A methionine, its flexible, oily side chain set between a lysine and a glutamate, stands out in a helical stretch of the target, a metal ABC transporter ATPase from Bacillaceae (possibly one domain of it). The binder is a nanobody.

Target sequence: MLSKVKQAIFMRRLEKMLSNYQINVMHYIPGRIRISSPYWTGNSKIIETLMPILKMEDKILSVRHTPETGTLLVEYDATPDVQSAQIEAWFELVQKVHNNVITKEVTHL

Starting nanobody: QLQLVESGGGLVQAGGSMRLSCAASRNIGDFVSGWHRQAPGKQRELVAKIFDDRTNYADSVKGRFTISRDNTKNTVYLQMNSLKVEDTAVYYCAADDNLRDGDYWGQGTQVTVSS

In silico complex, binder last:
Amino acid sequence: MLSKVKQAIFMRRLEKMLSNYQINVMHYIPGRIRISSPYWTGNSKIIETLMPILKMEDKILSVRHTPETGTLLVEYDATPDVQSAQIEAWFELVQKVHNNVITKEVTHL
Amino acid sequence: QLQLVESGGGLVQAGGSMRLSCAASRNIGDFVSGWHRQAPGKQRELVAKIFDDRTNYADSVKGRFTISRDNTKNTVYLQMNSLKVEDTAVYYCAADDNLRDGDYWGQGTQVTVSS
């Protein structure tokens, strides 16, 4: 019970951080995160950039993209405990990719 | 379709060096590429991976192995130095198509390190 409450508070903090990109945490348990964004539908430039970056991360075991729903399923090594700081760092990588891609598109418009 | 062909394996004395090559049938610049190995009776394990200018290594090989890629030749290399008997395994080249499920694998090349 306490771990579920702590997880919910942590997930709300992450969603607030990523709100500008409409990123929603659909489901979270240790070792498995399902997230979605309308920016991830199809094989967008954001997805083409993001997927190899995530797959190069040390503790990430797999990343699955569902183009039709704009969903990413991330499986990671939660043993020993993957700290919340590591998960926040992964979301910072996602944010940086979005910022870089969106900034380039605005500059060329 | 992507085909991967490993070469460079063989027998080497402990403390020696060996370079493996993996030739791809087409451009793999958009793939996470790497090497895995499987020793007898053990699960296949990641050795090294590369994408763009980023690399990642298993702890057991850090400082001894170096992965590199030449995109003009569609080739991934693994330089193995200070080889140990524990490095004896079949080495597999792999490429992960980031936009599709599934990996591409070579047939493997045997590396045997004798004491």
């Amino acid at each position: 019970m306490l771990s579920k409450v702590k997880q919910a508070i942590f997930m709300r903090r992450l969603e607030k951080m990523l709100s500008n990109y409409q990123i929603n945490v659909m489901h979270y348990i240790p070792g498995r995160i399902r997230i979605s964004s309308p920016y991830w539908t199809g094989n967008s430039k954001i997805i083409e950039t993001l997927m190899p970056i995530l797959k190069m991360e040390d503790k990430i075991l797999s990343v699955r993209h569902t183009p039709e729903t704009g969903t990413l399923l991330v499986e990671y090594d939660a043993t020993p405990d993957v700290q919340s700081a590591q998960i926040e760092a992964w979301f910072e990588l996602v944010q940086k990719v979005h910022n870089n891609v969106i900034t380039k598109e605005v500059t060329h418009l | 379709q992507l085909q991967l062909v490993e070469s460079g394996g063989g027998l080497v004395q402990a403390g020696g060096s060996m370079r493996l090559s993996c030739a791809a049938s087409r451009n793999i610049g958009d793939f996470v590429s790497g090497w895995h190995r499987q020793a007898p009776g053990k699960q296949r394990e990641l050795v090294a991976k590369i994408f763009d200018d980023r690399t990642n290594y298993a702890d057991s090989v850090k400082g001894r192995f170096t992965i590199s890629r030449d995109n003009t030749k569609n080739t991934v290399y693994l330089q193995m130095n200070s080889l140990k008997v524990e490095d004896t395994a079949v080495y597999y080249c792999a490429a992960d198509d980031n936009l599709r499920d599934g990996d591409y694998w070579g047939q493997g090349t045997q590396v045997t390190v004798s004491s």

All structures and outcomes here are computed predictions, untested by experiment. Each step mutates the parent sequence, the best binder so far. Numbering is sequential along each chain and follows no antibody scheme.

## Step 1: I50R and F51L

The variant with I50R and F51L is predicted to lower affinity. Neither it nor the starting nanobody can be placed reliably on the target, so contacts cannot explain the effect of these CDR2 mutations. Both are discarded.

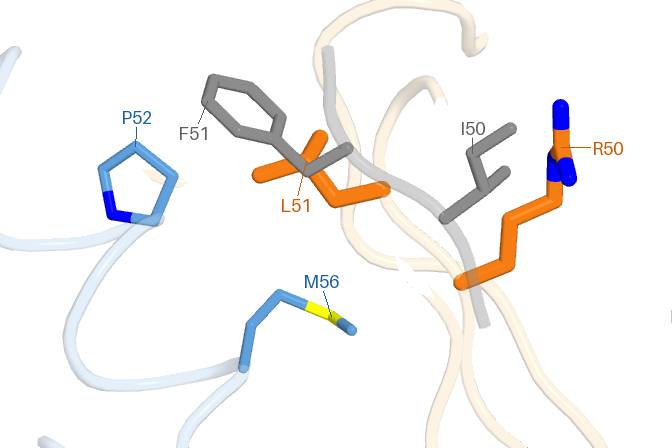
I50R and F51L near target P52 and M56, with old side chains gray, new ones orange and target residues blue. Dashes in these pictures mark polar contacts in a single prediction; the text goes by what most predictions agree on, which may be fewer bonds.

## Step 2: D101N

The modelled interface with D101N is likely better than that of the parent sequence. A credible binding arrangement now emerges: N101, in CDR3, rests against target R64 and H65, hydrogen-bonding to the former through its own backbone and to the backbone of the latter. Replacing carboxylate with amide adds a hydrogen-bond donor, which plausibly suits this target strand. D101N is kept.

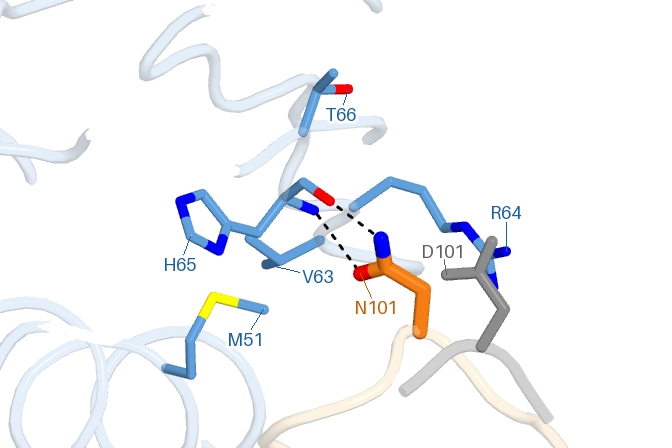
D101N with target M51, V63, R64, H65 and T66.

## Step 3: I50T and N98P

Consider I50T with N98P, a pair that tends to worsen predicted binding. Binder I50 only grazes target M56, while binder N98 lies against target P52 and hydrogen-bonds to target K55. The variant has no reliable placement. Proline removes the amide and may distort CDR3, but the two effects cannot be separated. Neither mutation stays.

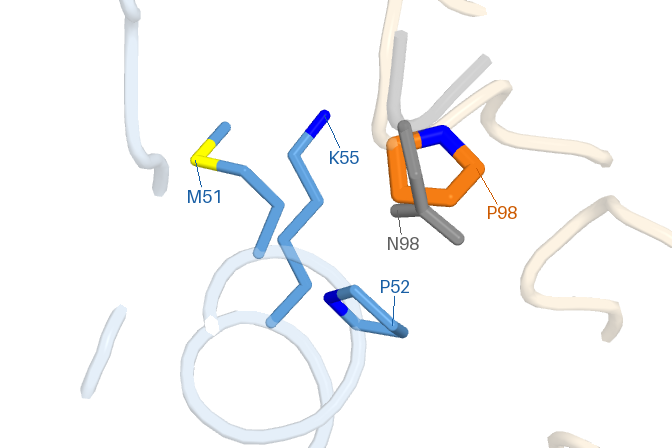
N98P beside target M51, P52 and K55.

## Step 4: R54Y

With R54Y included, the binder is expected to fall far short of the parent sequence. R54, in CDR2, leans on target M56 and forms a salt bridge with target E57. With tyrosine, no dependable complex is found. A rigid, neutral ring may fit poorly where a flexible cation lies, and arginine remains.

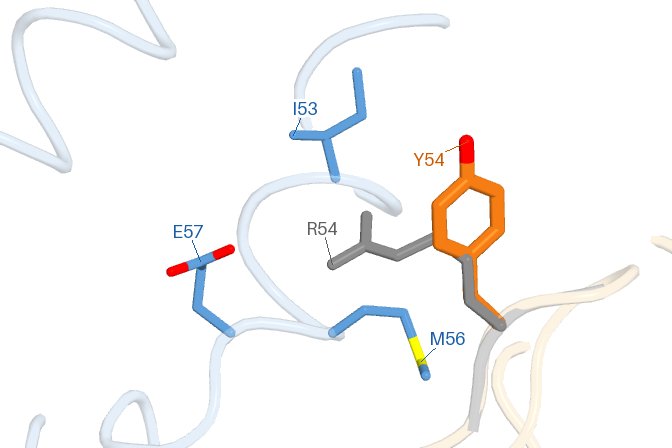
R54Y laid onto the earlier design's pose, near target I53, M56 and E57.

## Step 5: D96G

If the binder receives D96G, it is predicted to bind less strongly. D96, in CDR3, packs against target K55 and pairs with its charge. Glycine offers no side chain for either role and may loosen the loop, which could explain why the placement becomes uncertain. The mutation is dropped.

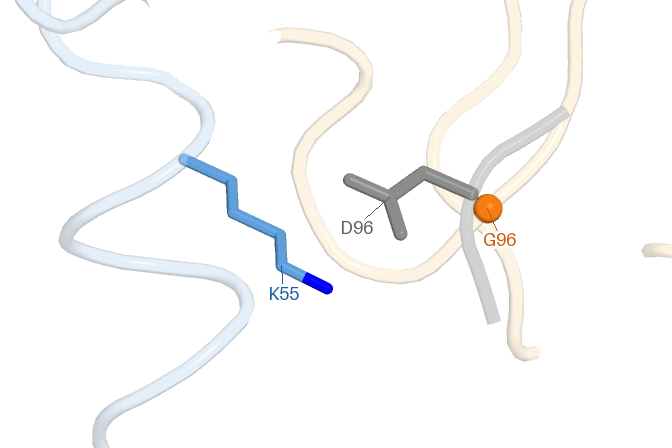
D96G laid onto the earlier design's pose, beside target K55.

## Step 6: D103N

For D103N, the computed verdict on binding is favorable. This CDR3 residue gives up a salt bridge with target R64, and the asparagine finds no lasting contact. The bridge from binder R54 to target E57 also disappears. These losses do not explain the gain, but D103N joins the parent sequence.

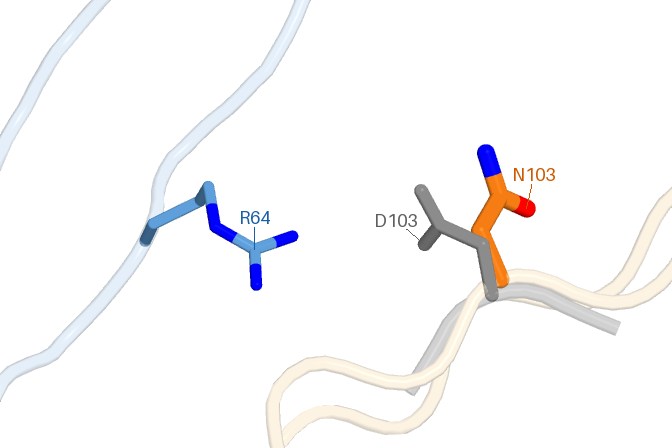
D103N beside target R64.

## Step 7: N56A and R100G

The variant with N56A and R100G is predicted to lower affinity sharply. Binder N56 hydrogen-bonds to the backbone of target M56, whereas binder R100 has no persistent partner. The variant loses its defined placement, perhaps because a missing bond in CDR2 combines with a floppier CDR3. Both mutations are rejected.

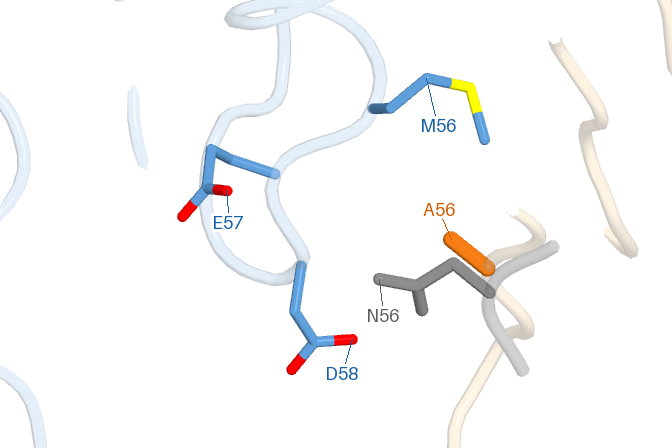
N56A near target M56, E57 and D58.

## Step 8: R54K and L99S

The modelled interface with R54K and L99S is likely worse than that of the parent sequence. The lysine, like the arginine, only skims the target around M56. Binder L99 packs against target E48, whereas serine merely brushes target N43. Binder K49 also loses its hydrogen bond to the backbone of target E57. Either loss may contribute, and the pair is set aside.

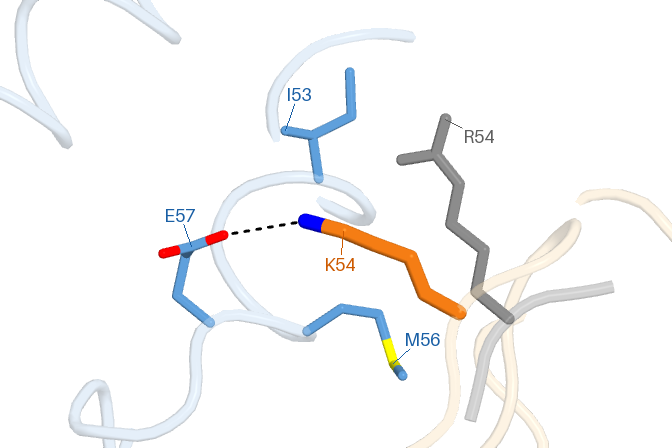
R54K near target I53, M56 and E57.

## Step 9: R54K and R100G

Consider R54K with R100G, which tends to weaken modelled binding. Binder K54 gains packing against target M56 and a salt bridge to target E57, binder K62 pairs with target D58, and binder position 100 stays unengaged. However, binder V32 and D96 stop packing against target M56 and K55 respectively, and binder K49 loses its backbone partner at target E57. The new charge pairs apparently fail to compensate, so the parent sequence stands.

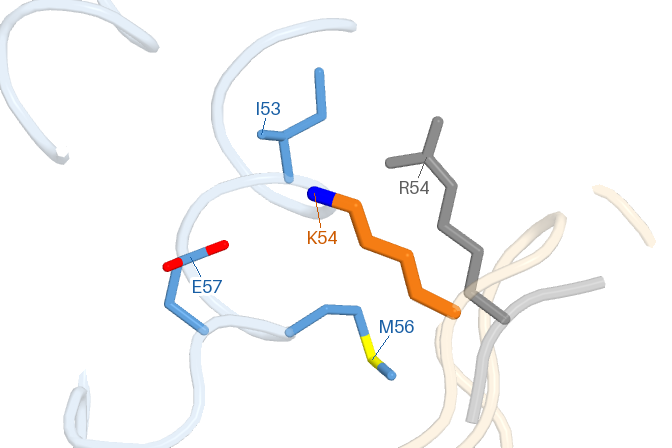
R54K with target I53, M56 and E57.

## Step 10: N56A and L99S

With N56A and L99S included, the binder is expected to underperform the parent sequence. Alanine trades the hydrogen bond to the backbone of target M56 for a glancing touch, and serine gives up leucine's packing against target E48. Weakening two loops' contacts at once may account for the decline. The pair is not adopted.

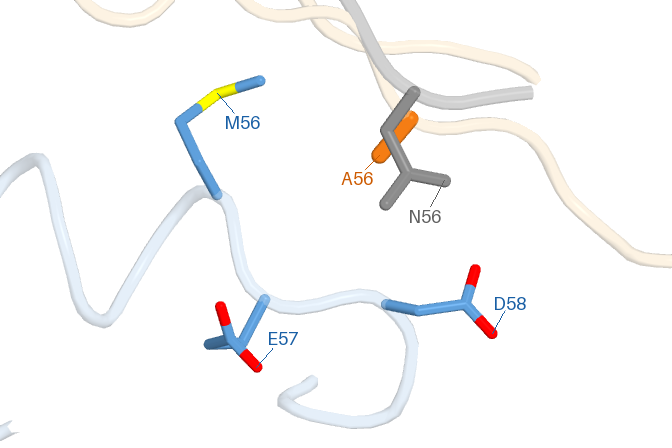
N56A beside target M56, E57 and D58.

## Step 11: N56F and D97S

If the binder receives N56F and D97S, it is predicted to bind less strongly. Phenylalanine lies against target D58 in place of the hydrogen bond to target M56. Binder position 97 keeps its bond to target K55, which uses the binder's backbone. The ring's bulk or the lost charge could be responsible, and neither mutation is kept.

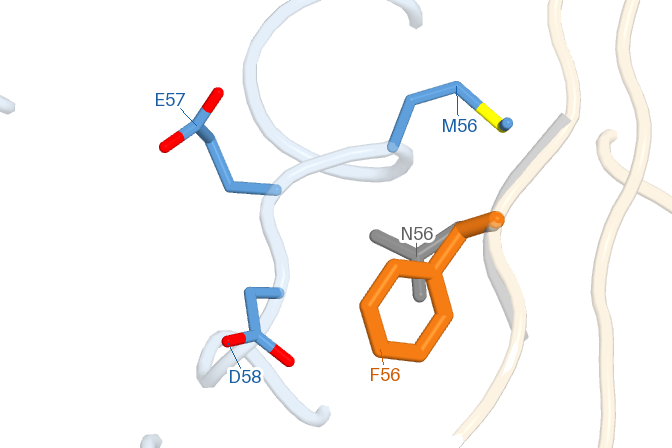
N56F near target M56, E57 and D58.

## Step 12: N56A and N98A

For N56A with N98A, the predicted verdict is favorable. Both asparagines surrender their hydrogen bonds: binder A56 now nestles against target D58, while binder A98 only brushes target M51, P52 and K55. Elsewhere, binder D59 and K62 form salt bridges with target K59 and D58 respectively, and binder L99 reaches target P52, although binder V32 stops packing against target K55.

Smaller side chains may let the nanobody settle differently. Since N56A fares poorly in other pairings, the credit belongs to the combination, and both are carried forward.

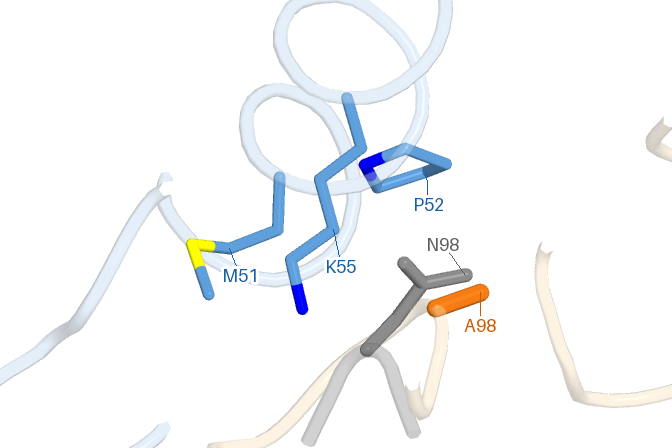
N98A beside target M51, P52 and K55.

## Step 13: K49M

Variant K49M is predicted to lower affinity greatly. K49, in CDR2, hydrogen-bonds to the backbone of target K55, E57 and I60 while lying along target M56. Methionine has a similar reach but cannot donate these bonds, and no convincing complex remains. This suggests that the ammonium group anchors the binder among carbonyls at the end of the target helix. Lysine stays.

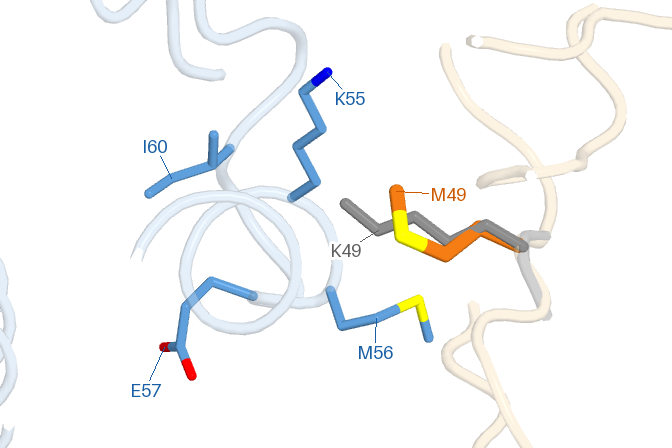
K49M laid onto the earlier design's pose, with target K55, M56, E57 and I60.

## Step 14: K49L and D97T

The modelled interface with K49L and D97T is likely far worse than that of the parent sequence. Binder D97 bonds to target K55 through its own backbone, as threonine could in principle, but leucine cannot reproduce the hydrogen bonds of binder K49. The placement is again uncertain. Given K49M, the missing lysine is the likelier cause, and both mutations are dropped.

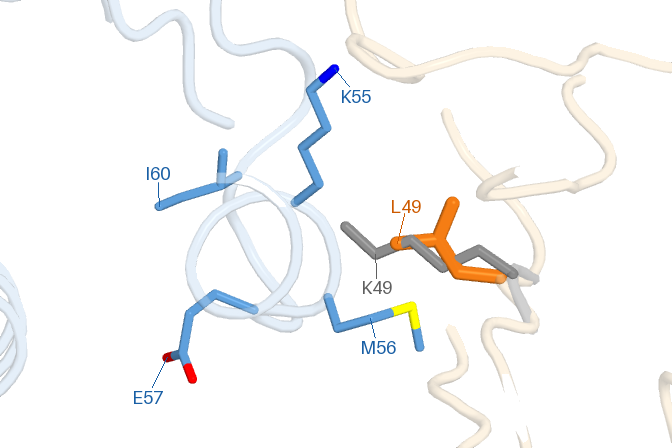
K49L laid onto the earlier design's pose, with target K55, M56, E57 and I60.

## Step 15: R54K and L99S

Consider R54K and L99S again, which now tend to improve predicted binding. Lysine only grazes target M56, where arginine packs, and serine keeps leucine's contact with target E48 but not its packing against target P52. Thinner contacts do not explain the gain. Unlike in step 8, however, the parent sequence carries N56A and N98A, which may help hold the serine against the helix. Both mutations are kept.

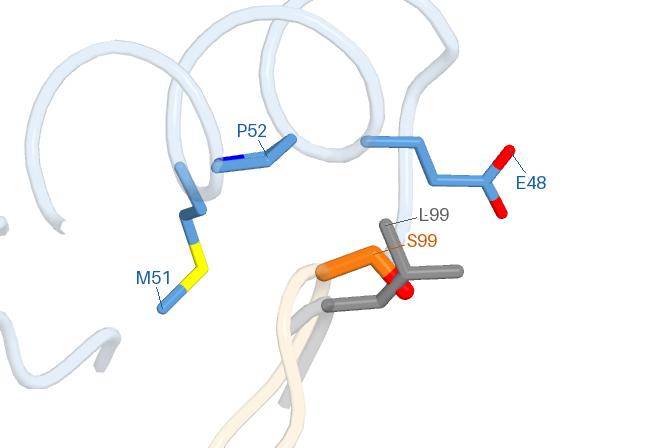
L99S near target E48, M51 and P52.

## Step 16: I50L and T55N

With I50L and T55N included, the binder is expected to track the parent sequence closely. Both CDR2 positions make only glancing contact with target M56, before and after, so these conservative exchanges probably have little to alter. Neither is adopted.

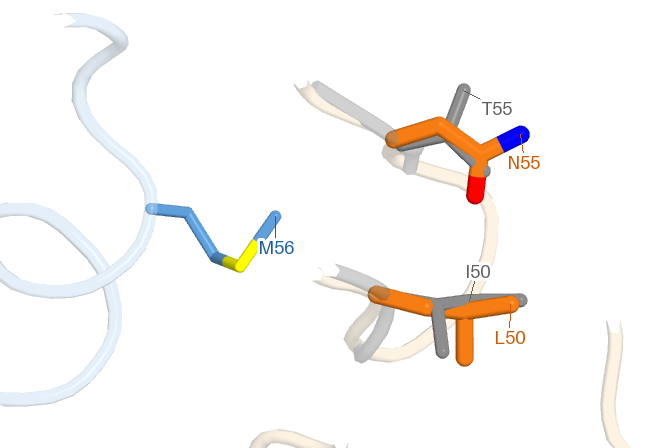
I50L and T55N beside target M56.

## What the target favors

The best design carries R54K, N56A, N98A, L99S, D101N and D103N. It is predicted to bind far better than the start, with moderate confidence in its interface.

Final sequence: QLQLVESGGGLVQAGGSMRLSCAASRNIGDFVSGWHRQAPGKQRELVAKIFDDKTAYADSVKGRFTISRDNTKNTVYLQMNSLKVEDTAVYYCAADDASRNGNYWGQGTQVTVSS

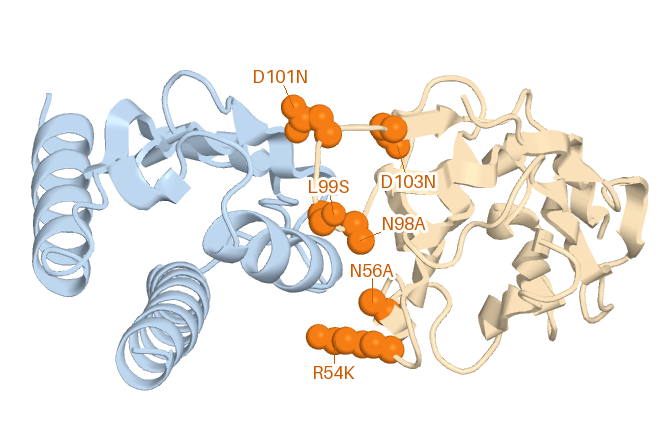
The whole final complex, with the target pale blue, the binder pale orange and side chains that differ from the start as orange spheres.

The predictions favor a lysine at binder position 49 to engage the backbone of target K55, E57 and I60. They place nonpolar binder V32 and F51 against target M56, with the ring also covering target P52. In CDR3 they favor an aspartate at 96 to pair with target K55, which the backbone of binder D97 and R100 also holds, and a neutral amide at 101 against target R64 and H65. Asparagine is also preferred to aspartate at binder position 103.

Small binder residues, A56 against target D58 and S99 against target E48, are favored only in combinations that include binder A98. The predictions argue against a nonpolar residue at binder position 49, tyrosine at 54 and glycine at 96. Proline at 98 and glycine at 100 are suspect too, though tested only in pairs. An added salt bridge is no assurance of better predicted binding.